Substitutions in a minibinder against an archaeal DUF3303 domain-containing protein

The target was a DUF3303 domain-containing protein from Archaea, or possibly a single domain of it.

Target sequence: MLFMDIWTWEPDKRDEVIKRATGLKSPEGMKVLGEWLDLTGNRIFLLYEVDDPRVILEASYIWTDIAKVDSVPVMDAKIAMELMPKV

Starting minibinder: GESRREKLEEAIDVLQSFIASAPPDDRRWGERHLAVVRMHAENPKLREQARDLVLFIVAQLALRVLGPGGSAGDPRVLEDTERLLRIAESLD

Co-folded model of the target and the binder:
């Protein structure tokens, strides 16, 4: 199952986010397919797969003091439109 | 897949109960995910992901109960989370 995270932090947390992220290893059980920094500031977009979605809780919880995450299940839009009810 | 469809229908009932009593931000989140569960229940190919989908929703509700905010420690949200976890555990 494919997920997209939107990670957002307040501007005054940026240096703390960078410092903490520099010291962390990639979470086990998470296959990162893409990671993009919002060049207008203070967001990261992360596309990934997990075998056990409970890994998402563990990976996210340790950041909730300085950042917000919105995690959503995603699907290729062309595939999703083929599976949606037809009008 | 009929067993998976029935379990996803149980998850729909839990999410509808959650939405009915939720604050506005949690209601919107609940409605978004209810739509995803319905899509999986209605499509036999997507039912293979039923366990993963319900576990994801459990993880997100657990994050809401444990984190700062309106749902932190809410016994109703905790109960809904536990019901969904039992549904997920009954899926293969």
């Amino acid at each position: 199952m494919l997920f997209m995270d939107i990670w957002t932090w307040e501007p005054d947390k940026r240096d703390e986010v960078i410092k903490r992220a520099t010291g962390l290893k990639s979470p086990e059980g998470m296959k990162v397919l893409g990671e993009w920094l919002d060049l207008t500031g203070n967001r990261i977009f992360l596309l990934y797969e997990v075998d056990d979605p409970r890994v998402i809780l563990e990976a996210s919880y340790i950041w909730t003091d300085i950042a917000k995450v919105d995690s959503v299940p995603v699907m290729d839009a062309k595939i999703a439109m083929e599976l949606m009810p037809k009008v | 897949g009929e067993s998976r469809r029935e379990k996803l229908e149980e998850a729909i009932d839990v999410l509808q109960s959650f939405i009915a009593s939720a604050p506005p931000d949690d209601r919107r989140w609940g409605e978004r995910h209810l739509a995803v569960v319905r899509m999986h229940a209605e499509n036999p190919k997507l039912r293979e992901q039923a366990r993963d989908l319900v576990l994801f929703i459990v993880a997100q509700l657990a994050l809401r109960v444990l984190g700062p905010g309106g749902s932190a420690g809410d016994p109703r949200v905790l109960e809904d989370t536990e019901r969904l976890l039992r549904i997920a555990e009954s899926l293969d």

All structures and outcomes here were computed, and remain plausible predictions that no measurement has confirmed.

1. The starting binder received p.Arg51Met + p.Asp52Asn in helix 3. Arg51 lay near the target's similarly charged Arg54, and Asp52 grazed target Met1, Asp51 and Pro53. Computed binding went down, and the starting design was retained. The variant could not be placed reliably on the target, so contacts could not explain why removing an apparent repulsion, along with the neighbouring acid, failed to help.

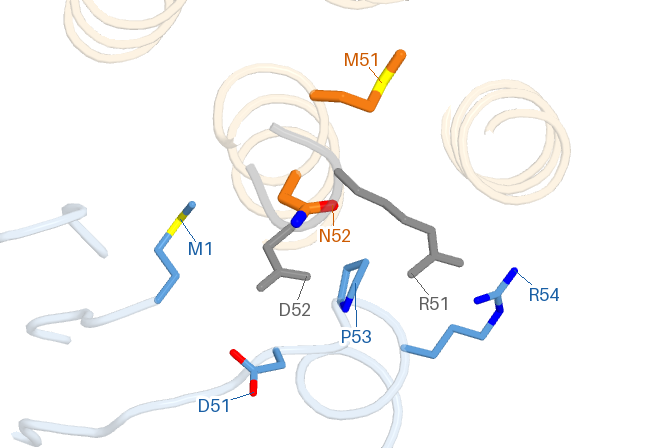
Binder p.Arg51Met + p.Asp52Asn, with old side chains in gray, new ones in orange, and target Met1, Asp51, Pro53 and Arg54 in blue. The close-ups each come from a single predicted structure, whose polar contacts are dashed; the text counts only contacts that most of the models share.

2. In p.Met39Phe + p.Asn43Ala, the substitutions replaced a helix 2 methionine that brushed target Met84 and a loop asparagine resting on target Leu83. This design was predicted to bind much more weakly and was dropped. No dependable binding arrangement emerged, and the effects of the added ring and the lost amide could not be separated.

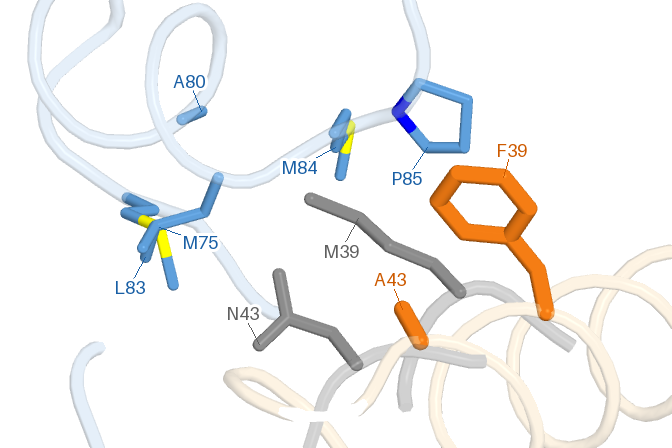
Binder p.Met39Phe + p.Asn43Ala beside target Met75, Leu83, Met84 and Pro85.

3. The pair p.Arg51Ile + p.Leu63Ser altered helix 3, where Arg51 approached target Arg54 and Leu63 lay against target Leu57 and Tyr61. Computed binding went down sharply from the starting level. The variant's position on the target was uncertain, but a small, polar serine probably covered that hydrophobic patch poorly.

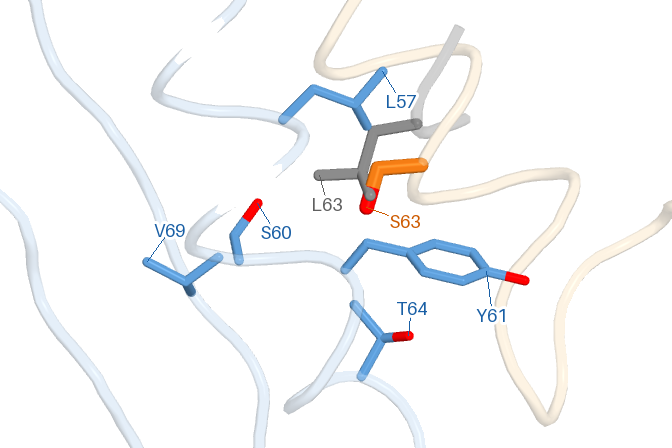
Binder p.Leu63Ser with target Leu57, Ser60, Tyr61 and Thr64.

4. This design combined p.His40Phe + p.Gln60Met + p.Gly67Ser. His40 in helix 2 had skimmed target Met1, Gln60 in helix 3 had just reached target Ile56 and Ser71, and loop residue Gly67 had no lasting partner. The modelled interface improved, making this the best design so far. Phe40 settled against target Met75, Met60 against target Ser71, and Ser67 lightly met target Thr64. Binder His33 and Leu53 also gained contact with target Pro73. Replacing loosely engaged polar groups with hydrophobic ones probably helped, though this design isolated no single substitution.

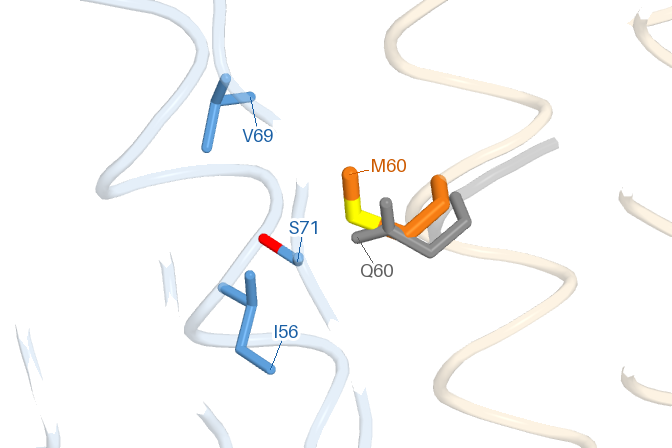
Binder p.Gln60Met near target Ile56, Val69 and Ser71.

5. Design 4 was given p.Phe56Pro + p.Ser67Phe. Phe56 in helix 3 had nestled among target Phe3, Pro53, Ile56, Ser71 and Pro73, while Ser67 grazed target Thor64. The modelled interface deteriorated badly. Pro56 no longer reached target Ser71 or Pro73, and helix 2 lost packing, although Phe67 found target Tyr61 and Thr64. Proline likely did harm both by removing a central aromatic ring and by interrupting the helix's backbone hydrogen bonds.

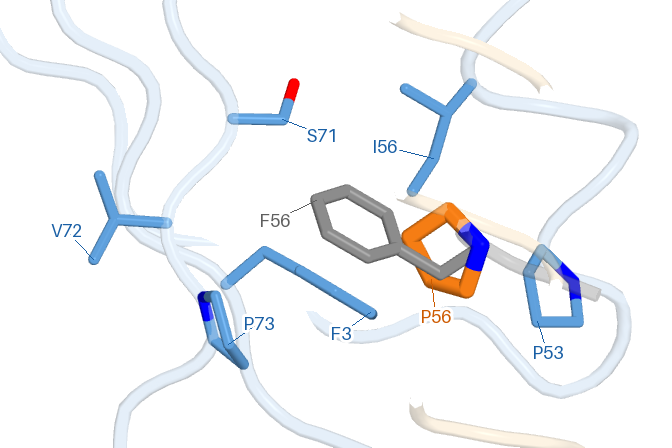
Binder p.Phe56Pro among target Phe3, Pro53, Ile56, Ser71 and Pro73.

6. The loop substitutions p.Asn43Gln + p.Asp92Asn changed an asparagine in light contact with target Leu83 and an aspartate salt-bridged to target Arg54. Relative to design 4, computed binding went down. The binder shifted, Gln43 only brushed target Leu83 and Pro85, and Asn92 held no stable contact. Losing the salt bridge was a plausible cause, but binder Phe40 also came away from target Met75.

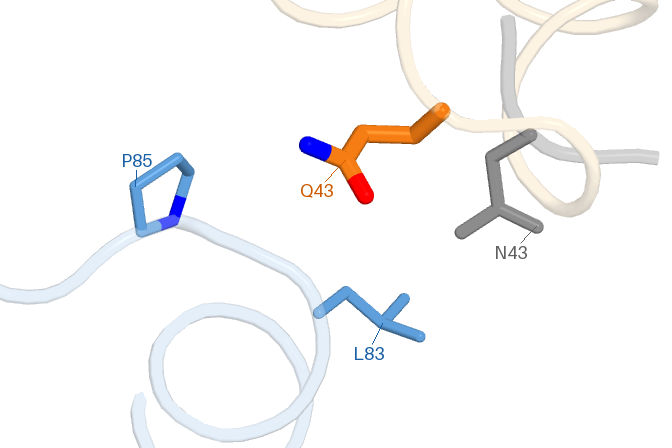
Binder p.Asn43Gln beside target Leu83 and Pro85.

7. Next came p.Asn43Lys + p.Gln49Val + p.Pro68Asn. Asn43 had made marginal contact with target Leu83, as had Gln49 in helix 3 with target Met1 and Met75, while loop residue Pro68 leaned on target Thr64 and Asp65. The design was predicted to bind far more weakly, leaving design 4 in place. Lys43 lay against target Pro85, Val49 skimmed target Met1, and Asn68 grazed target Lys68. The binder also moved, separating its His33 from target Pro73 and its Leu55 from target Pro53, which may have outweighed the contacts gained.

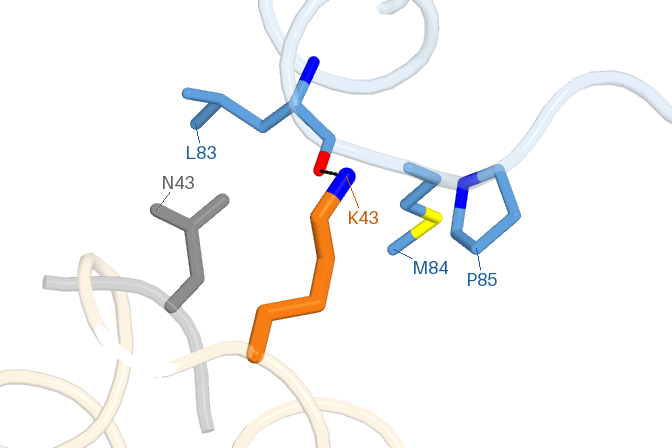
Binder p.Asn43Lys with target Leu83, Met84 and Pro85.

8. On its own, p.Met39Arg replaced the helix 2 methionine that now rested on target Pro85. Computed binding went up, and Arg39 was carried forward. It made only glancing contact with target Met84 and Lys86, while binder Asp52 gained packing against target Met1 and binder Met60 switched from target Ser71 to Ile56. Arginine may have suited this peripheral site and let helix 3 settle, but its own contacts did not explain the gain.

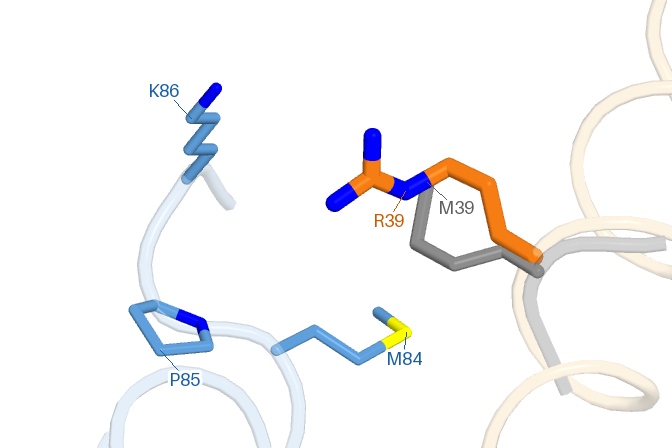
Binder p.Met39Arg near target Met84, Pro85 and Lys86.

9. The substitution p.Ile57Leu changed a helix 3 residue that had no persistent contact with the target. The design was predicted to bind more weakly than design 8. The new leucine did not engage the target either, so the cause was unclear, though its different branching may have disturbed the binder's internal packing.

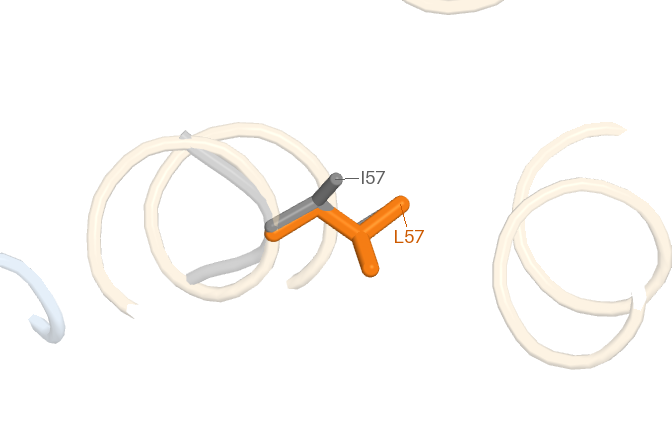
Binder p.Ile57Leu, with no target residue near enough to be drawn.

10. With p.Phe40Ala + p.Leu53Ile + p.Met60Gln, the design altered helices 2 and 3. Phe40 had covered target Met75 and Met84, Leu53 target Met1 and Pro73, and Met60 target Ile56. The modelled interface deteriorated greatly, and none of the substitutions was kept. Ala40 fell out of contact, Ile53 retained only target Met1, and Gln60 merely brushed target Ile56 and Ser71. The combined loss of hydrophobic packing was the likely cause.

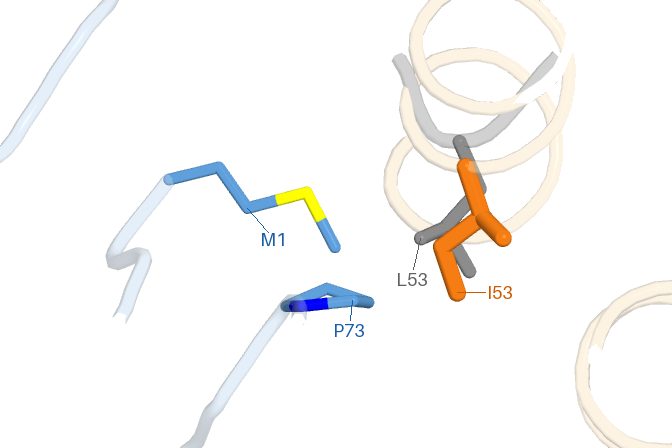
Binder p.Leu53Ile beside target Met1 and Pro73.

11. The pair p.Lys45Ala + p.Met60Tyr replaced a loop lysine that skimmed target Leu83 and the methionine lying against target Ile56. Computed binding went down steeply from that of design 8. Neither new residue held a contact, and binder Ala62 parted from target Leu57. A rigid tyrosine ring perhaps could not fit where flexible methionine had, although the loss of lysine may also have mattered.

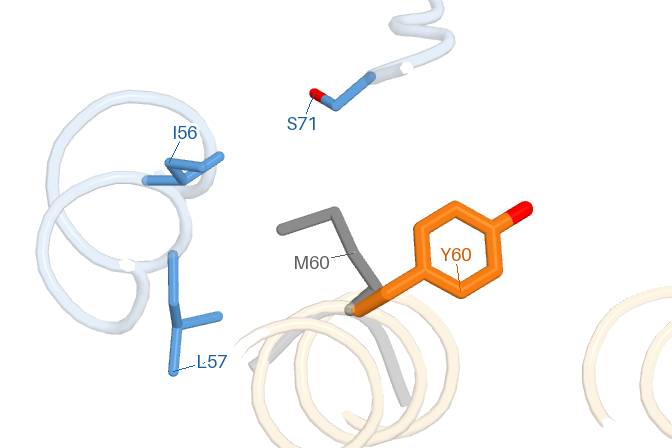
Binder p.Met60Tyr with target Ile56, Leu57 and Ser71.

12. This design carried p.Arg39Gly + p.Leu53Pro + p.Leu63Arg. Arg39 had grazed target Met84 and Lys86, Leu53 sat on target Met1 and Pro73, and Leu63 fitted against target Leu57, Ser60, Tyr61 and Thor64. It was predicted to bind much more weakly and was discarded. No reliable complex was obtained. Glycine and proline may have destabilized their helices, and Arg63 would have brought a charge to a site of nonpolar packing.

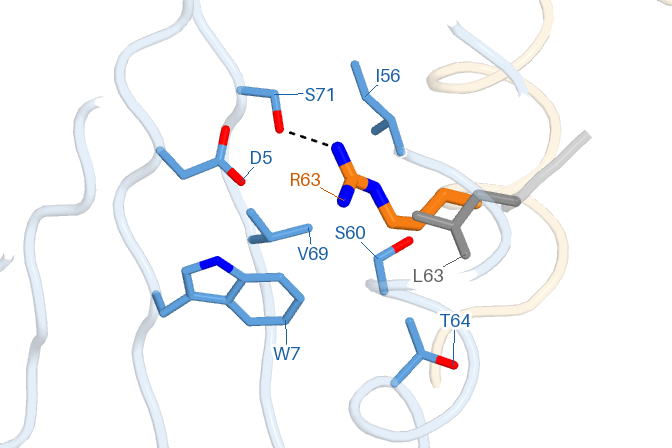
Binder p.Leu63Arg with target Asp5, Trp7, Ile56, Ser60 and Thr64.

13. The substitutions p.Ser17Ala + p.Leu85Phe fell in helices 1 and 4, where neither original residue consistently met the target. The modelled interface improved, and this became the best design so far. Ala17 remained out of contact, but Phe85 reached target Leu57. The larger ring probably extended the hydrophobic interface, although alanine could also have helped by stabilizing helix 1.

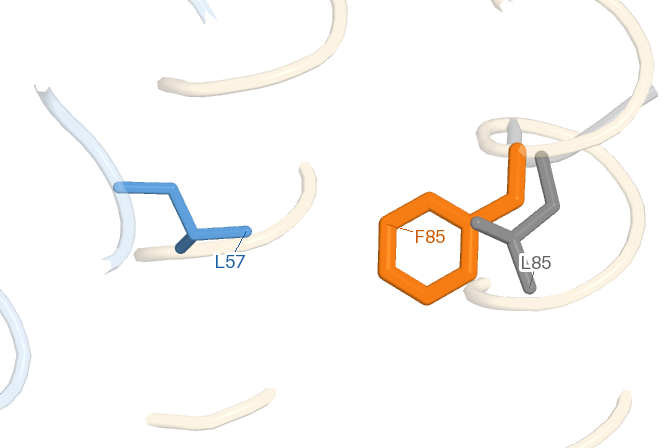
Binder p.Leu85Phe beside target Leu57.

14. In helix 3, p.Ala59Leu + p.Leu63Phe enlarged an alanine that lightly touched target Pro53, Arg54 and Leu57, and the leucine against target Leu57, Ser60, Tyr61 and Thor64. Against design 13, computed binding went down by a wide margin. Leu59 pressed on target Pro53 and Arg54, and Phe63 kept the leucine's partners. However, binder Leu55 lost target Arg54 and binder Phe56 lost target Pro73, suggesting that the extra bulk kept the helix from seating closely.

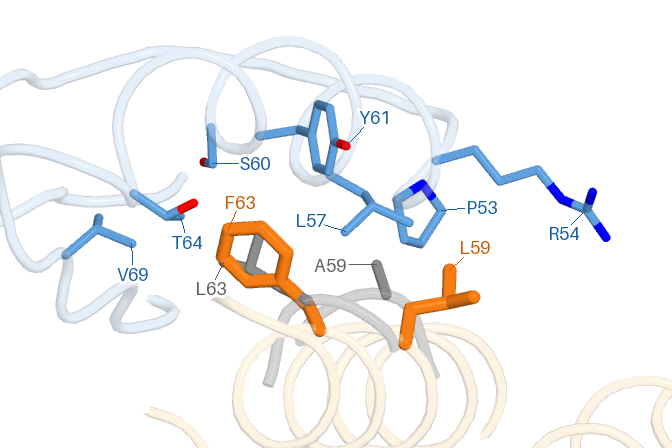
Binder p.Ala59Leu + p.Leu63Phe with target Pro53, Arg54, Leu57, Ser60, Tyr61 and Thor64.

15. The single substitution p.Met60Gln restored the starting residue where methionine lay against target Ile56. The modelled interface deteriorated, so Met60 stayed. Gln60 made only faint contact with target Ile56 and Ser71, and binder Pro68 left target Thor64 and Asp65. This isolated one part of design 4, and suggested that the site preferred a nonpolar side chain to an amide of similar length.

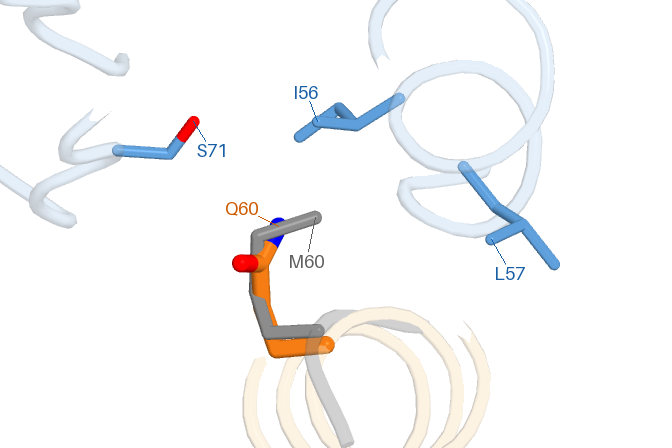
Binder p.Met60Gln near target Ile56, Leu57 and Ser71.

16. Before p.Arg39Tyr + p.Leu53Tyr + p.Leu63Ala, Arg39 rested on target Met84 and Val87, Leu53 on target Met1 and Pro73, and Leu63 on target Leu57, Ser60, Tyr61 and Thor64. The variant was predicted to bind far more weakly than design 13. Tyr39 only skimmed target Met84 and Pro85, while Tyr53 kept the same partners. Ala63 lost target Leu57, though its backbone hydrogen-bonded to target Thor64. The binder shifted, and new salt bridges to target Lys68 and Asp70 apparently could not make up for the lost packing.

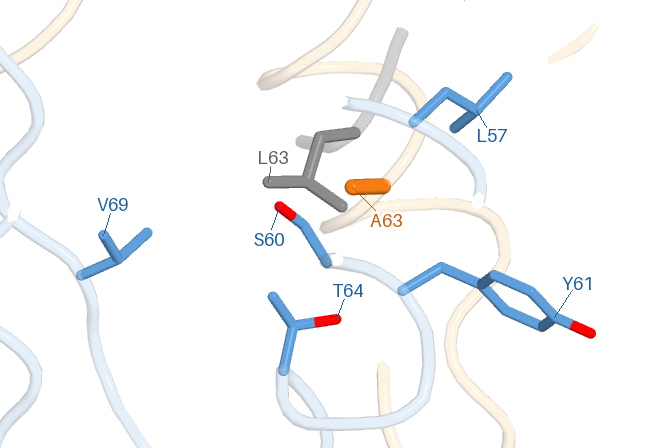
Binder p.Leu63Ala with target Leu57, Ser60, Tyr61 and Thor64.

17. The pair p.Glu2Met + p.Ala88Gly changed a loop glutamate with no regular target partner and a helix 4 alanine that grazed target Arg54. Computed binding went up, and both substitutions were kept. Met2 stayed off the interface, while the backbone of Gly88 hydrogen-bonded to target Arg54. Removing the methyl group may have let that arginine approach, offsetting binder Pro68's loss of target Thor64 and Asp65, but neither substitution was tested alone.

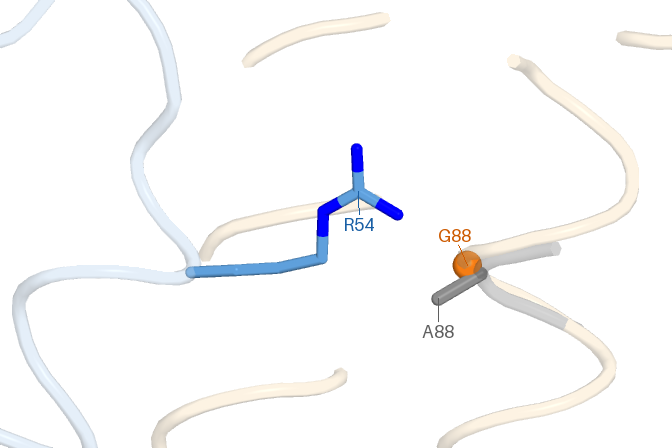
Binder p.Ala88Gly beside target Arg54.

18. In helix 2, p.Glu42Phe replaced a glutamate that had no sustained contact with the target. Computed binding was essentially unchanged, and the substitution was not adopted. Phe42 found no partner either, suggesting that this position contributed little to the interface.

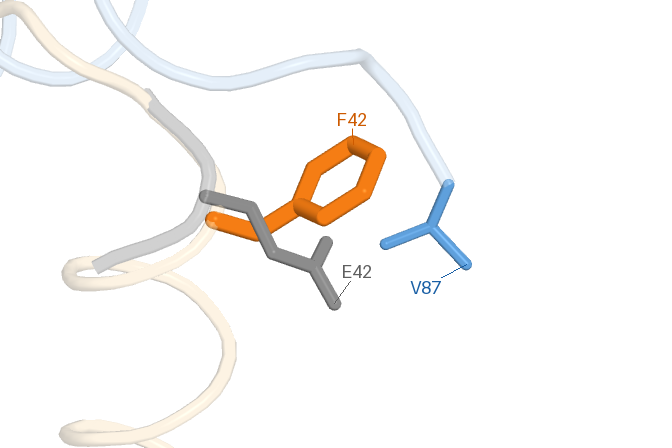
Binder p.Glu42Phe with target Val87.

Design 17 was the best overall and was predicted to bind far more tightly than the starting design, with a confidently modelled interface. It carried p.Glu2Met + p.Ser17Ala + p.Met39Arg + p.His40Phe + p.Gln60Met + p.Gly67Ser + p.Leu85Phe + p.Ala88Gly.

Final sequence: GMSRREKLEEAIDVLQAFIASAPPDDRRWGERHLAVVRRFAENPKLREQARDLVLFIVAMLALRVLSPGGSAGDPRVLEDTERLFRIGESLD

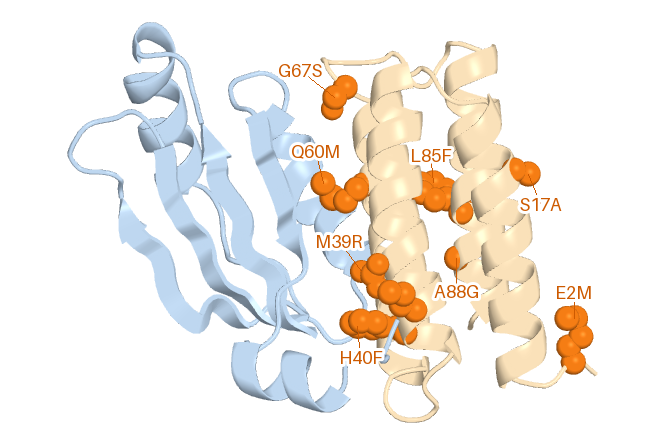
The whole final complex, with the target in pale blue, the binder in pale orange, and side chains that differ from the start as orange spheres.

The predictions favored a closely fitted hydrophobic face on binder helix 3. It offered aromatic Phe56 to the patch around target Phe3, Ile56 and Pro73, Leu53 to target Met1 and Pro73, flexible Met60 to the region of target Ile56 and Ser71, and medium-sized Leu63 to the target helix around Leu57 and Tyr61. Aromatic rings on other helices widened this face, with Phe40 on target Met75 and Met84 and Phe85 on target Leu57.

At the rim, the favored design was polar. Binder Asn43 hydrogen-bonded to the backbone of target Leu83 and binder Ser67 to target Thor64, while the binder's Gly88 backbone and acidic Asp92 both engaged target Arg54. Of the adopted residues, only Arg39 and Met60 were supported by single substitutions.

Mostly on the evidence of combined substitutions, the predictions disfavored proline in helix 3, extra bulk at binder positions 59, 60 and 63, a small or charged residue at 63, and replacement of Phe40, Asn43, Leu53 or Asp92. They also favored keeping binder Ile57 over leucine, even though neither side chain steadily touched the target.